The target was a DUF3024 domain-containing protein from Desulfuromonas sp.

Target sequence: MALPQLLHKRAERLLDEYCRTRVPSWLKEELRLEFTIESETATVFQERRRCQGSCEWFRFPLAQFRYSEELNQWSLHHYDEQQQWRLYLNVNPSLDLNKLIQAVDADPMGFFWG

Starting antibody Fv, numbered sequentially along each chain: VH: EVQLQQSGAELVRPGASVKLSCTASGFTDTDRFIHWVKQRPEQGLEWIGRILQKTGKTRYAPKFQDKATITADTSSNTAYLQLSSLTSEDTAVYYCTRAASYSQPAMTYWGQGTTLTVSS VL: DIQMTQTTSSLSASLGDRVTISCRASQDISKFLNWYQQKPDGTVKLLIYYADKLNSGVPSRFSGSGSGTDYSLTISNLEQEDIATYFCQQGDDDPYTFGGGTKLEIK

A model of the two together, with the target as the first chain:
């Protein structure tokens, strides 16, 4: 099912803010963050620019936030080496999406940013 | 553990060139930025420039554009700072630094510093 | 170039004190502000990155805050080992630039 309208707008605002401010100005030519919100899932991608003659952006999964309507909370998932989304165990699911975004940013285990 | 070992102190004459080195251990990839930083007594810290070890791509502060050349040798995990046409203004301690990752470019790891003295 | 200003060049405090060191950027640097500690022997360590994030292994008595152009480093419960010079540095735009440093002494 789709996210309730208010949650969708809140998620969009928070993720847009994170994606616009996480990369310093000098690095934006080479690295950017993008996100999508589809159904009850918000996904953040890291994109890196590679140039060999022409320049192209290559997209890599970074983090995924899944909303449970039944539990009224978000869960945080990381993309593993087997190319599967796995629940991130270092933070509890929460209605507070910003708390989960900050866990991605802090990344004490190196599961998101490496 | 992660360590950056810099080459030893240098005493050189004006007009000469010098090449300082910085060897990393405990790192597993080369997709990381290496920076050089200058510190003169009473002048504080100045960023010279950086290199992305994997590609060799460099960026310099404008002040150092015609003074410094940063290179890297991936096989030895060593970065170099070459300084040309030395003057007394180049007398300083030089630090190499390395980012934690490509996407976390803060200068997380610091070498011990190399003292360069330019004396007539 | 973005100018970084630390108006206090030296600071004396007592063991156990709480001290705050200020840093101002000449333009908005979007929290790309780092704090470094340089010990008297020349050893440099990253304390805080992205204005308020504690680097691995740094004691929790260190904290950072700020946004836009105004930033600060706070040291709670000052210890003897905190004798050092503290530098702020902006990492938003090239060239990276540093504040002039604040030397902390224990009286």
């Amino acid at each position: 099912m789709a996210l309730p309208q208010l949650l969708h707008k809140r998620a969009e605002r928070l993720l847009d803010e994170y994606c616009r401010t996480r990369v310093p100005s000098w690095l934006k030519e080479e690295l950017r963050l993008e996100f999508t919100i589809e159904s009850e899932t918000a996904t953040v991608f890291q994109e890196r620019r590679r140039c060999q003659g022409s320049c192209e952006w290559f997209r890599f999964p970074l983090a995924q936030f899944r909303y449970s309507e039944e539990l009224n909370q978000w869960s945080l998932h990381h993309y593993d080496e087997q190319q599967q989304w796995r629940l991130y165990l270092n933070v509890n699911p929460s209605l507070d999406l910003n708390k989960l975004i900050q866990a991605v940013d802090a990344d004490p285990m190196g599961f998101f940013w490496g | 553990e992660v360590q950056l070992q810099q080459s030893g102190a240098e005493l050189v004459r004006p007009g000469a060139s010098v090449k300082l080195s910085c060897t990393a251990s405990g790192f597993t990839d080369t997709d990381r930025f290496i920076h050089w930083v200058k510190q003169r007594p009473e002048q504080g810290l100045e960023w010279i420039g950086r290199i992305l070890q994997k590609t060799g791509k460099t960026r310099y502060a404008p002040k150092f554009q015609d003074k410094a050349t940063i290179t890297a040798d991936t096989s030895s995990n060593t970065a170099y700072l070459q300084l040309s046409s030395l003057t007394s203004e180049d007398t300083a301690v030089y630090y190499c630094t390395r980012a934690a990752s490509y996407s976390q470019p803060a200068m997380t790891y610091w070498g011990q510093g190399t003292t360069l003295t330019v004396s007539s | 170039d973005i100018q970084m200003t630390q108006t206090t060049s030296s600071l004396s405090a007592s063991l156990g004190d709480r001290v705050t060191i200020s840093c101002r950027a000449s333009q908005d640097i979007s929290k790309f502000l780092n704090w470094y500690q340089q010990k008297p022997d020349g050893t440099v360590k990253l304390l805080i990155y992205y204005a308020d994030k504690l680097n691995s292994g740094v004691p929790s008595r260190f904290s950072g805050s700020g946004s836009g152009t105004d930033y600060s480093l706070t040291i709670s419960n000052l210890e003897q080992e905190d004798i050092a010079t503290y530098f702020c540095q902006q990492g938003d735009d090239d060239p990276y630039t540093f504040g002039g440093g604040t030397k902390l002494e224990i009286k």

All structures and binding effects here were predicted by computation, not measured.

The first design carried light-chain D92E in CDR-L3, where aspartate hydrogen-bonded to target S25 and the backbone of W26. The predicted effect was positive, and this became the template, the best design so far. Glutamate kept the backbone-to-backbone bonds and a side-chain bond to S25. Its longer reach may have suited the site, but no added contact explained the gain.

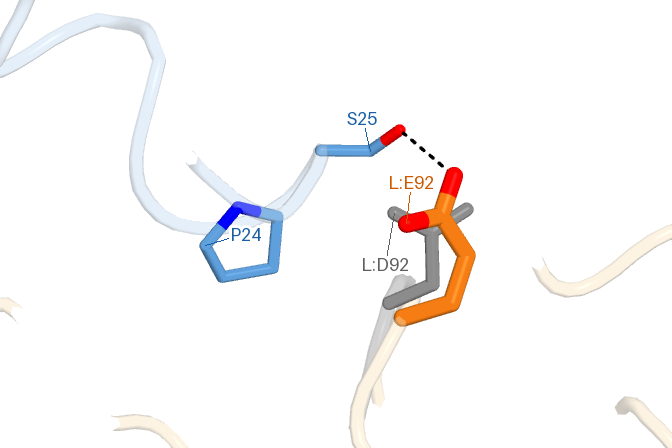
Light-chain D92E beside target P24 and S25, with the old side chain gray, the new one orange and target residues blue. The close-ups each come from a single predicted structure, whose polar contacts are dashed; the text goes by what most predictions agree on, which may be fewer bonds.

Heavy-chain A100H in CDR-H3 was paired with light-chain D94Y in CDR-L3. The alanine had grazed target G114, and the aspartate had rested against W26. The pair was expected to hurt badly. No reliable pose emerged; either larger ring might have crowded the interface.

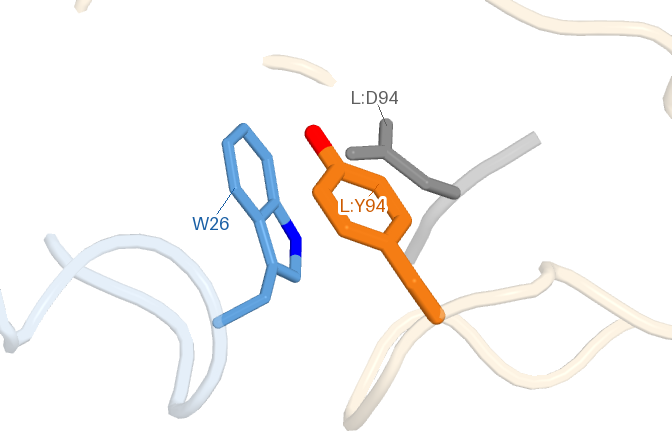
Light-chain D94Y with target W26.

Light-chain F32D replaced a CDR-L1 ring that lay across target R22, V23 and P24. Its predicted effect was strongly negative, and the complex could not be modelled with confidence. A small, charged side chain was probably a poor cover for this largely nonpolar patch.

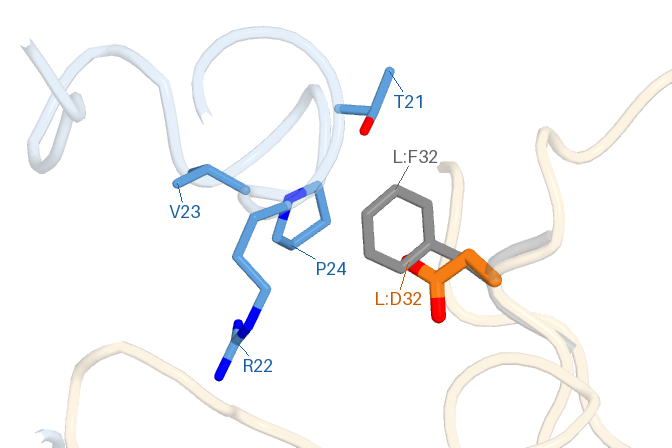
Light-chain F32D with target T21, R22, V23 and P24.

Heavy-chain Q104L and P105D changed CDR-H3, where glutamine had brushed target R22 and proline had packed against P24 and W26. Together they were expected to hurt. Leucine reached target V23, P24 and L27, but aspartate made little contact, and heavy-chain S103 lost its backbone bond to target R22. Trading a rigid, nonpolar proline for a charge may have outweighed the new packing.

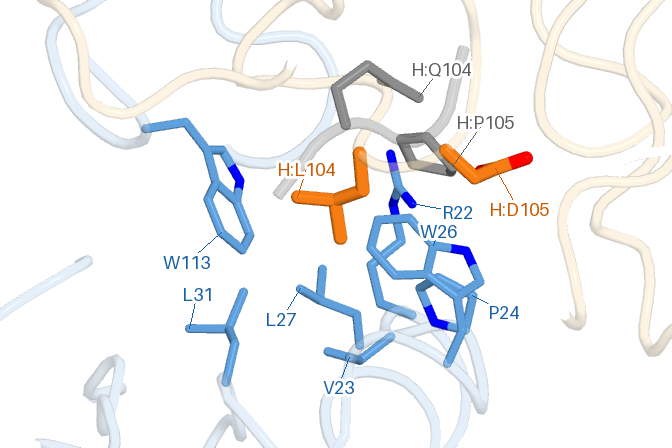
Heavy-chain Q104L and P105D among target R22, V23, P24, W26, L27, L31 and W113.

Light-chain E92S shortened the glutamate that bonded to target S25 and the W26 backbone. The predicted effect was negative. Serine kept the backbone pairing but lost the side-chain bond to S25, suggesting that this bond mattered. Farther away, light-chain K53 exchanged its salt bridge with target D105 for a hydrogen bond to that residue's backbone.

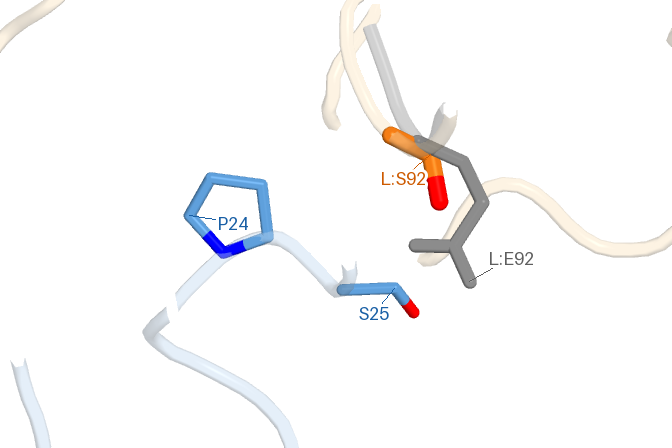
Light-chain E92S beside target P24 and S25.

The next design combined heavy-chain R50Y in CDR-H2 with light-chain D94H, replacing two residues that flanked target W26. It was expected to hurt binding. Both new rings still touched W26, but heavy-chain Y102 came away from target L27 and L31. One or both may have disturbed the fit without adding anything useful.

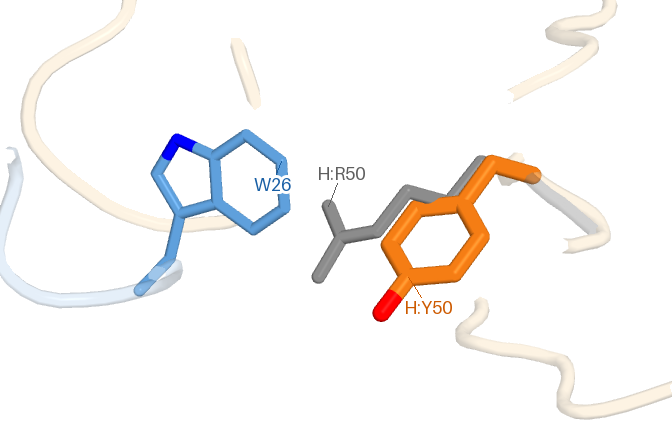
Heavy-chain R50Y with target W26, the old binder overlaid on the new pose.

Heavy-chain S103T came with light-chain F32I. The CDR-H3 serine had hydrogen-bonded to target R22 and touched W113, while the phenylalanine had covered R22 through P24. For this pair the predicted effect was negative. Threonine packed against target L31 in place of serine's contacts, and isoleucine retained only P24. Reduced coverage was a plausible cause, though neither mutation was isolated.

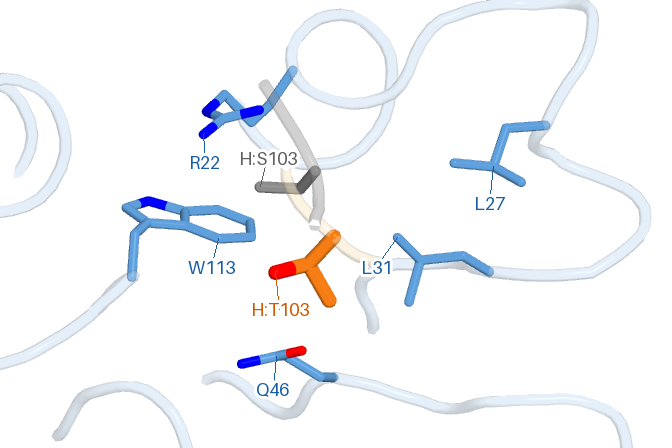
Heavy-chain S103T among target R22, L27, L31, Q46 and W113.

Heavy-chain D31F replaced a CDR-H1 aspartate that formed a salt bridge with target R48. This was expected to hurt. Phenylalanine scarcely reached the arginine, so the charge pair was apparently lost with nothing in return.

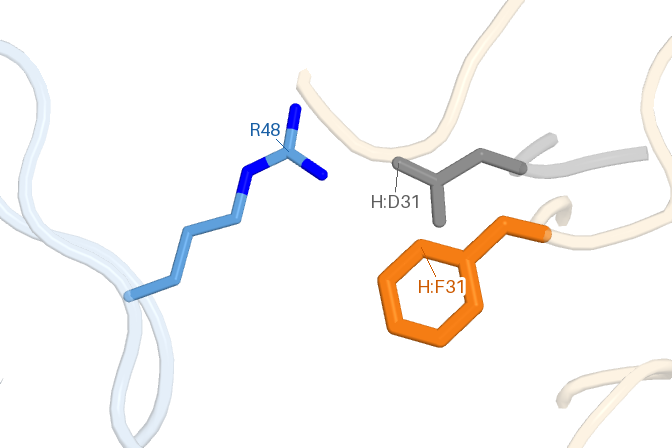
Heavy-chain D31F with target R48.

Heavy-chain F33Y in CDR-H1 and R50I were tried together. Both original residues had packed against target W26, and the phenylalanine also met L27. The predicted effect was severely negative. With no dependable pose, the cause stayed uncertain, although both mutations altered the surroundings of the same tryptophan.

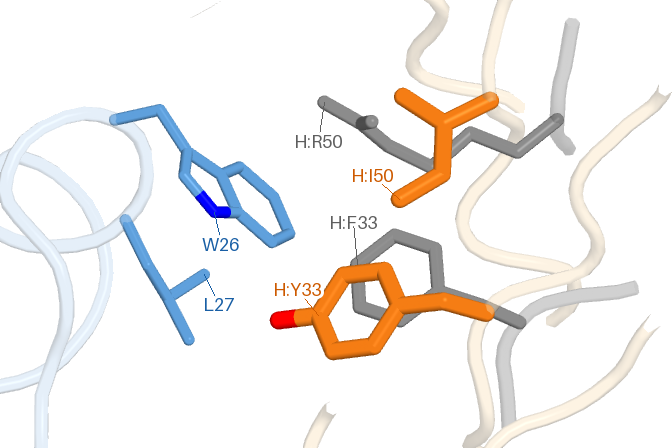
Heavy-chain F33Y and R50I with target W26 and L27.

Light-chain G91P changed a CDR-L3 glycine whose backbone hydrogen-bonded to target W26. The predicted effect was about neutral, and the template kept glycine. The bond survived, presumably because it used the carbonyl oxygen, which proline also offers.

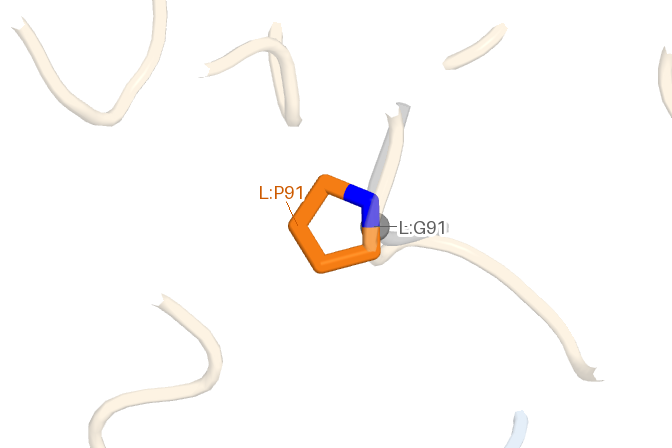
Light-chain G91P, with no target residue near enough to be drawn.

Heavy-chain K54Y replaced a CDR-H2 lysine that had no lasting contact with the target. It was expected to help and was carried into the template. Tyrosine hydrogen-bonded to target Q52, and heavy-chain Y102 gained a bond to target E30, although some other CDR-H3 contacts lapsed. The ring probably extended the interface, and removing a positive charge near target R48, R49 and R50 may also have contributed.

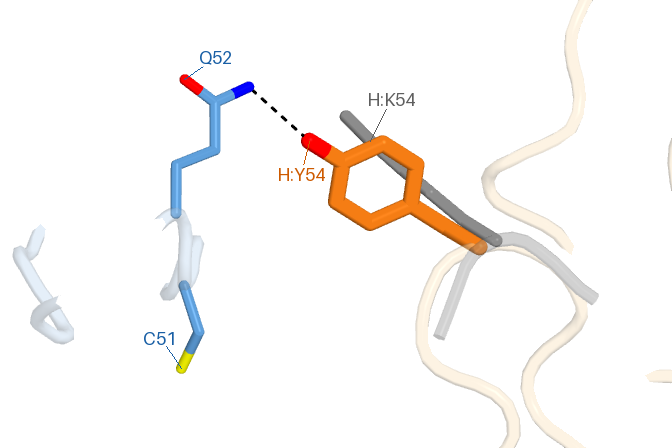
Heavy-chain K54Y with target C51 and Q52, the old binder overlaid on the new pose.

Light-chain E92W and D93N altered the glutamate bonded to target S25 and W26 and an aspartate that only skimmed them. This combination was expected to hurt greatly, and it yielded no trustworthy pose. Tryptophan may have been too bulky for the close backbone pairing, but the design also removed two negative charges.

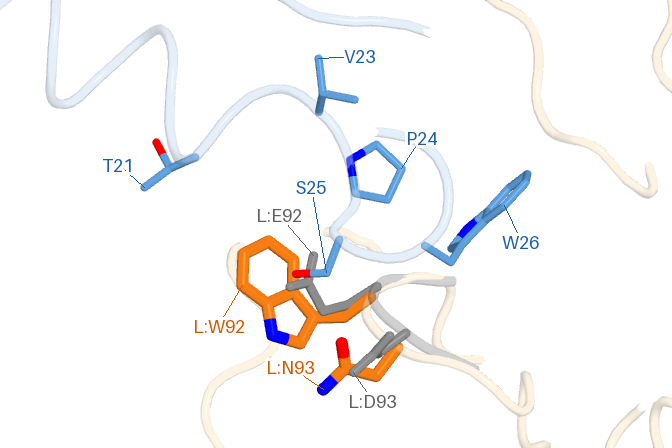
Light-chain E92W and D93N laid onto the template's pose, near target T21, V23, P24, S25 and W26.

Heavy-chain F33Y was then tried alone, adding a hydroxyl to the ring that lay against target W26 and L27. The predicted effect was strongly negative. The pose shifted, with tyrosine touching W26 and E30 but no longer L27. Heavy-chain Y102 lost target E30, and heavy-chain P105 lost target W26. The site seemed to have no room for a polar tip, which could also account for the earlier result with heavy-chain R50I.

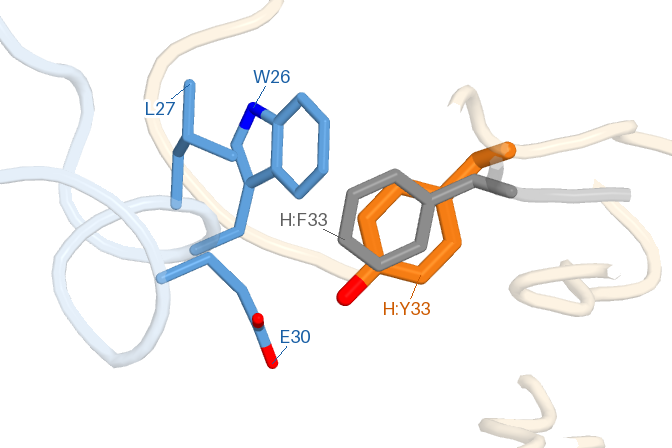
Heavy-chain F33Y with target W26, L27 and E30.

Light-chain D94E lengthened the aspartate resting on target W26. It was expected to hurt. Glutamate still touched W26, and salt bridges even appeared from heavy-chain D31 to target R50 and from heavy-chain R59 to target E29. The contacts did not explain the loss.

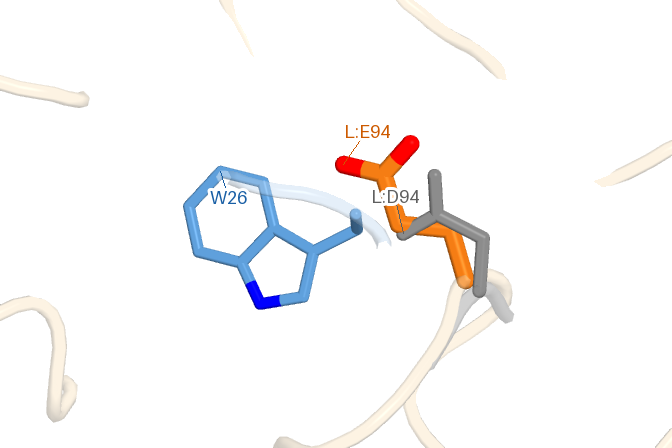
Light-chain D94E with target W26.

Heavy-chain S103T returned alongside light-chain S30Y in CDR-L1. In this template the heavy-chain serine only grazed target L31, Q46, R48 and W113, and the light-chain serine hardly met T21. The predicted effect was positive, and both mutations entered the template. Threonine packed against target L31 and tyrosine against T21, although light-chain E92 lost its backbone bond to target W26. Filling two loose spots probably helped, but their shares could not be separated. The result also pointed to light-chain F32I as the liability in the earlier pairing, though the templates differed.

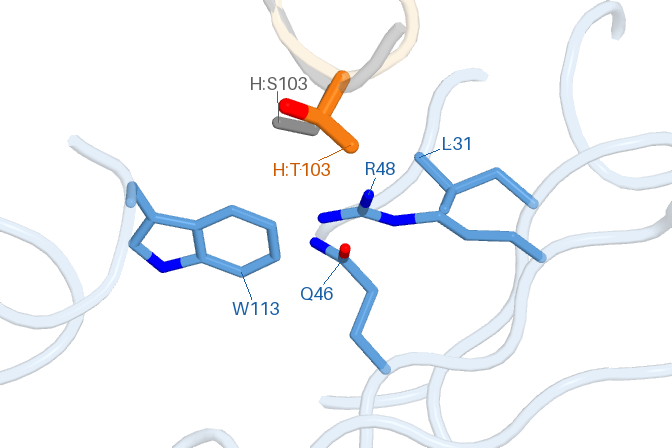
Heavy-chain S103T among target L31, Q46, R48 and W113.

Heavy-chain Y54V replaced the tyrosine, which by then packed against target C51 and hydrogen-bonded to its backbone. The mutation was expected to hurt. Valine made no persistent contact, and heavy-chain Y102 lost a bond to target E30. Since lysine had also failed to engage, tyrosine's ring and hydroxyl seemed to offer more than the mere removal of a charge.

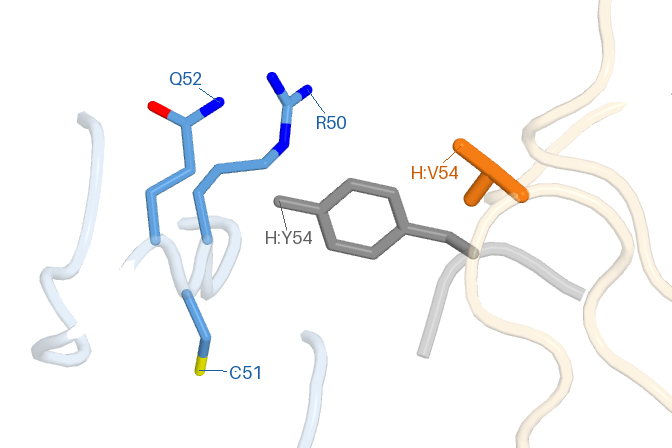
Heavy-chain Y54V near target R50, C51 and Q52.

The best design overall carried heavy-chain K54Y and S103T with light-chain S30Y and D92E. It was predicted to bind far better than the starting antibody, and its interface was modelled with confidence.

Final sequence: VH: EVQLQQSGAELVRPGASVKLSCTASGFTDTDRFIHWVKQRPEQGLEWIGRILQYTGKTRYAPKFQDKATITADTSSNTAYLQLSSLTSEDTAVYYCTRAASYTQPAMTYWGQGTTLTVSS VL: DIQMTQTTSSLSASLGDRVTISCRASQDIYKFLNWYQQKPDGTVKLLIYYADKLNSGVPSRFSGSGSGTDYSLTISNLEQEDIATYFCQQGEDDPYTFGGGTKLEIK

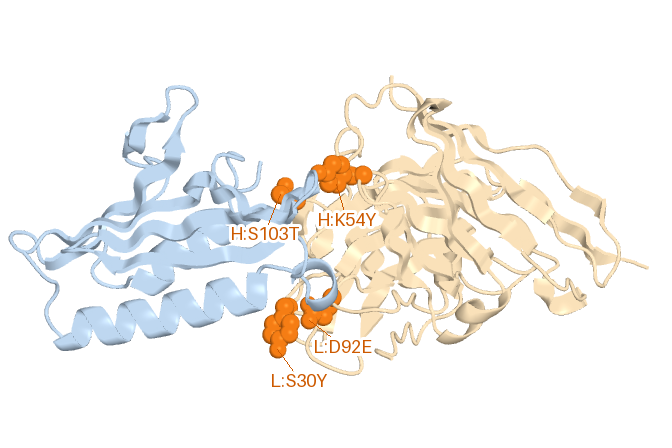
The whole final complex, with the target pale blue, the binder pale orange and side chains that differ from the start as orange spheres.

The predictions favored a close fit around target W26, enclosed by heavy-chain F33, R50 and P105 and light-chain D94 and Y96, with a backbone hydrogen bond from light-chain 91, where glycine or proline served. They favored phenylalanine at heavy-chain 33 against target W26 and L27, phenylalanine at light-chain 32 over target R22 through P24, and glutamate at light-chain 92 bonding to target S25. Around that core, the preferred residues were an acid at heavy-chain 31 facing the target's arginines, tyrosine at heavy-chain 54 reaching target C51 and Q52, and, as a pair, threonine at heavy-chain 103 on target L31 with tyrosine at light-chain 30 on target T21.

The predictions argued against a hydroxyl on heavy-chain F33, aspartate at light-chain 32, serine at light-chain 92, valine at heavy-chain 54 and loss of the charge at heavy-chain 31. Every design that enlarged light-chain D94, replaced heavy-chain R50 or P105, or put isoleucine at light-chain 32 or tryptophan at light-chain 92 also fared worse, though most of that evidence came from paired mutations. Added bulk was favored mainly where a side chain had made little contact, and seldom around target W26.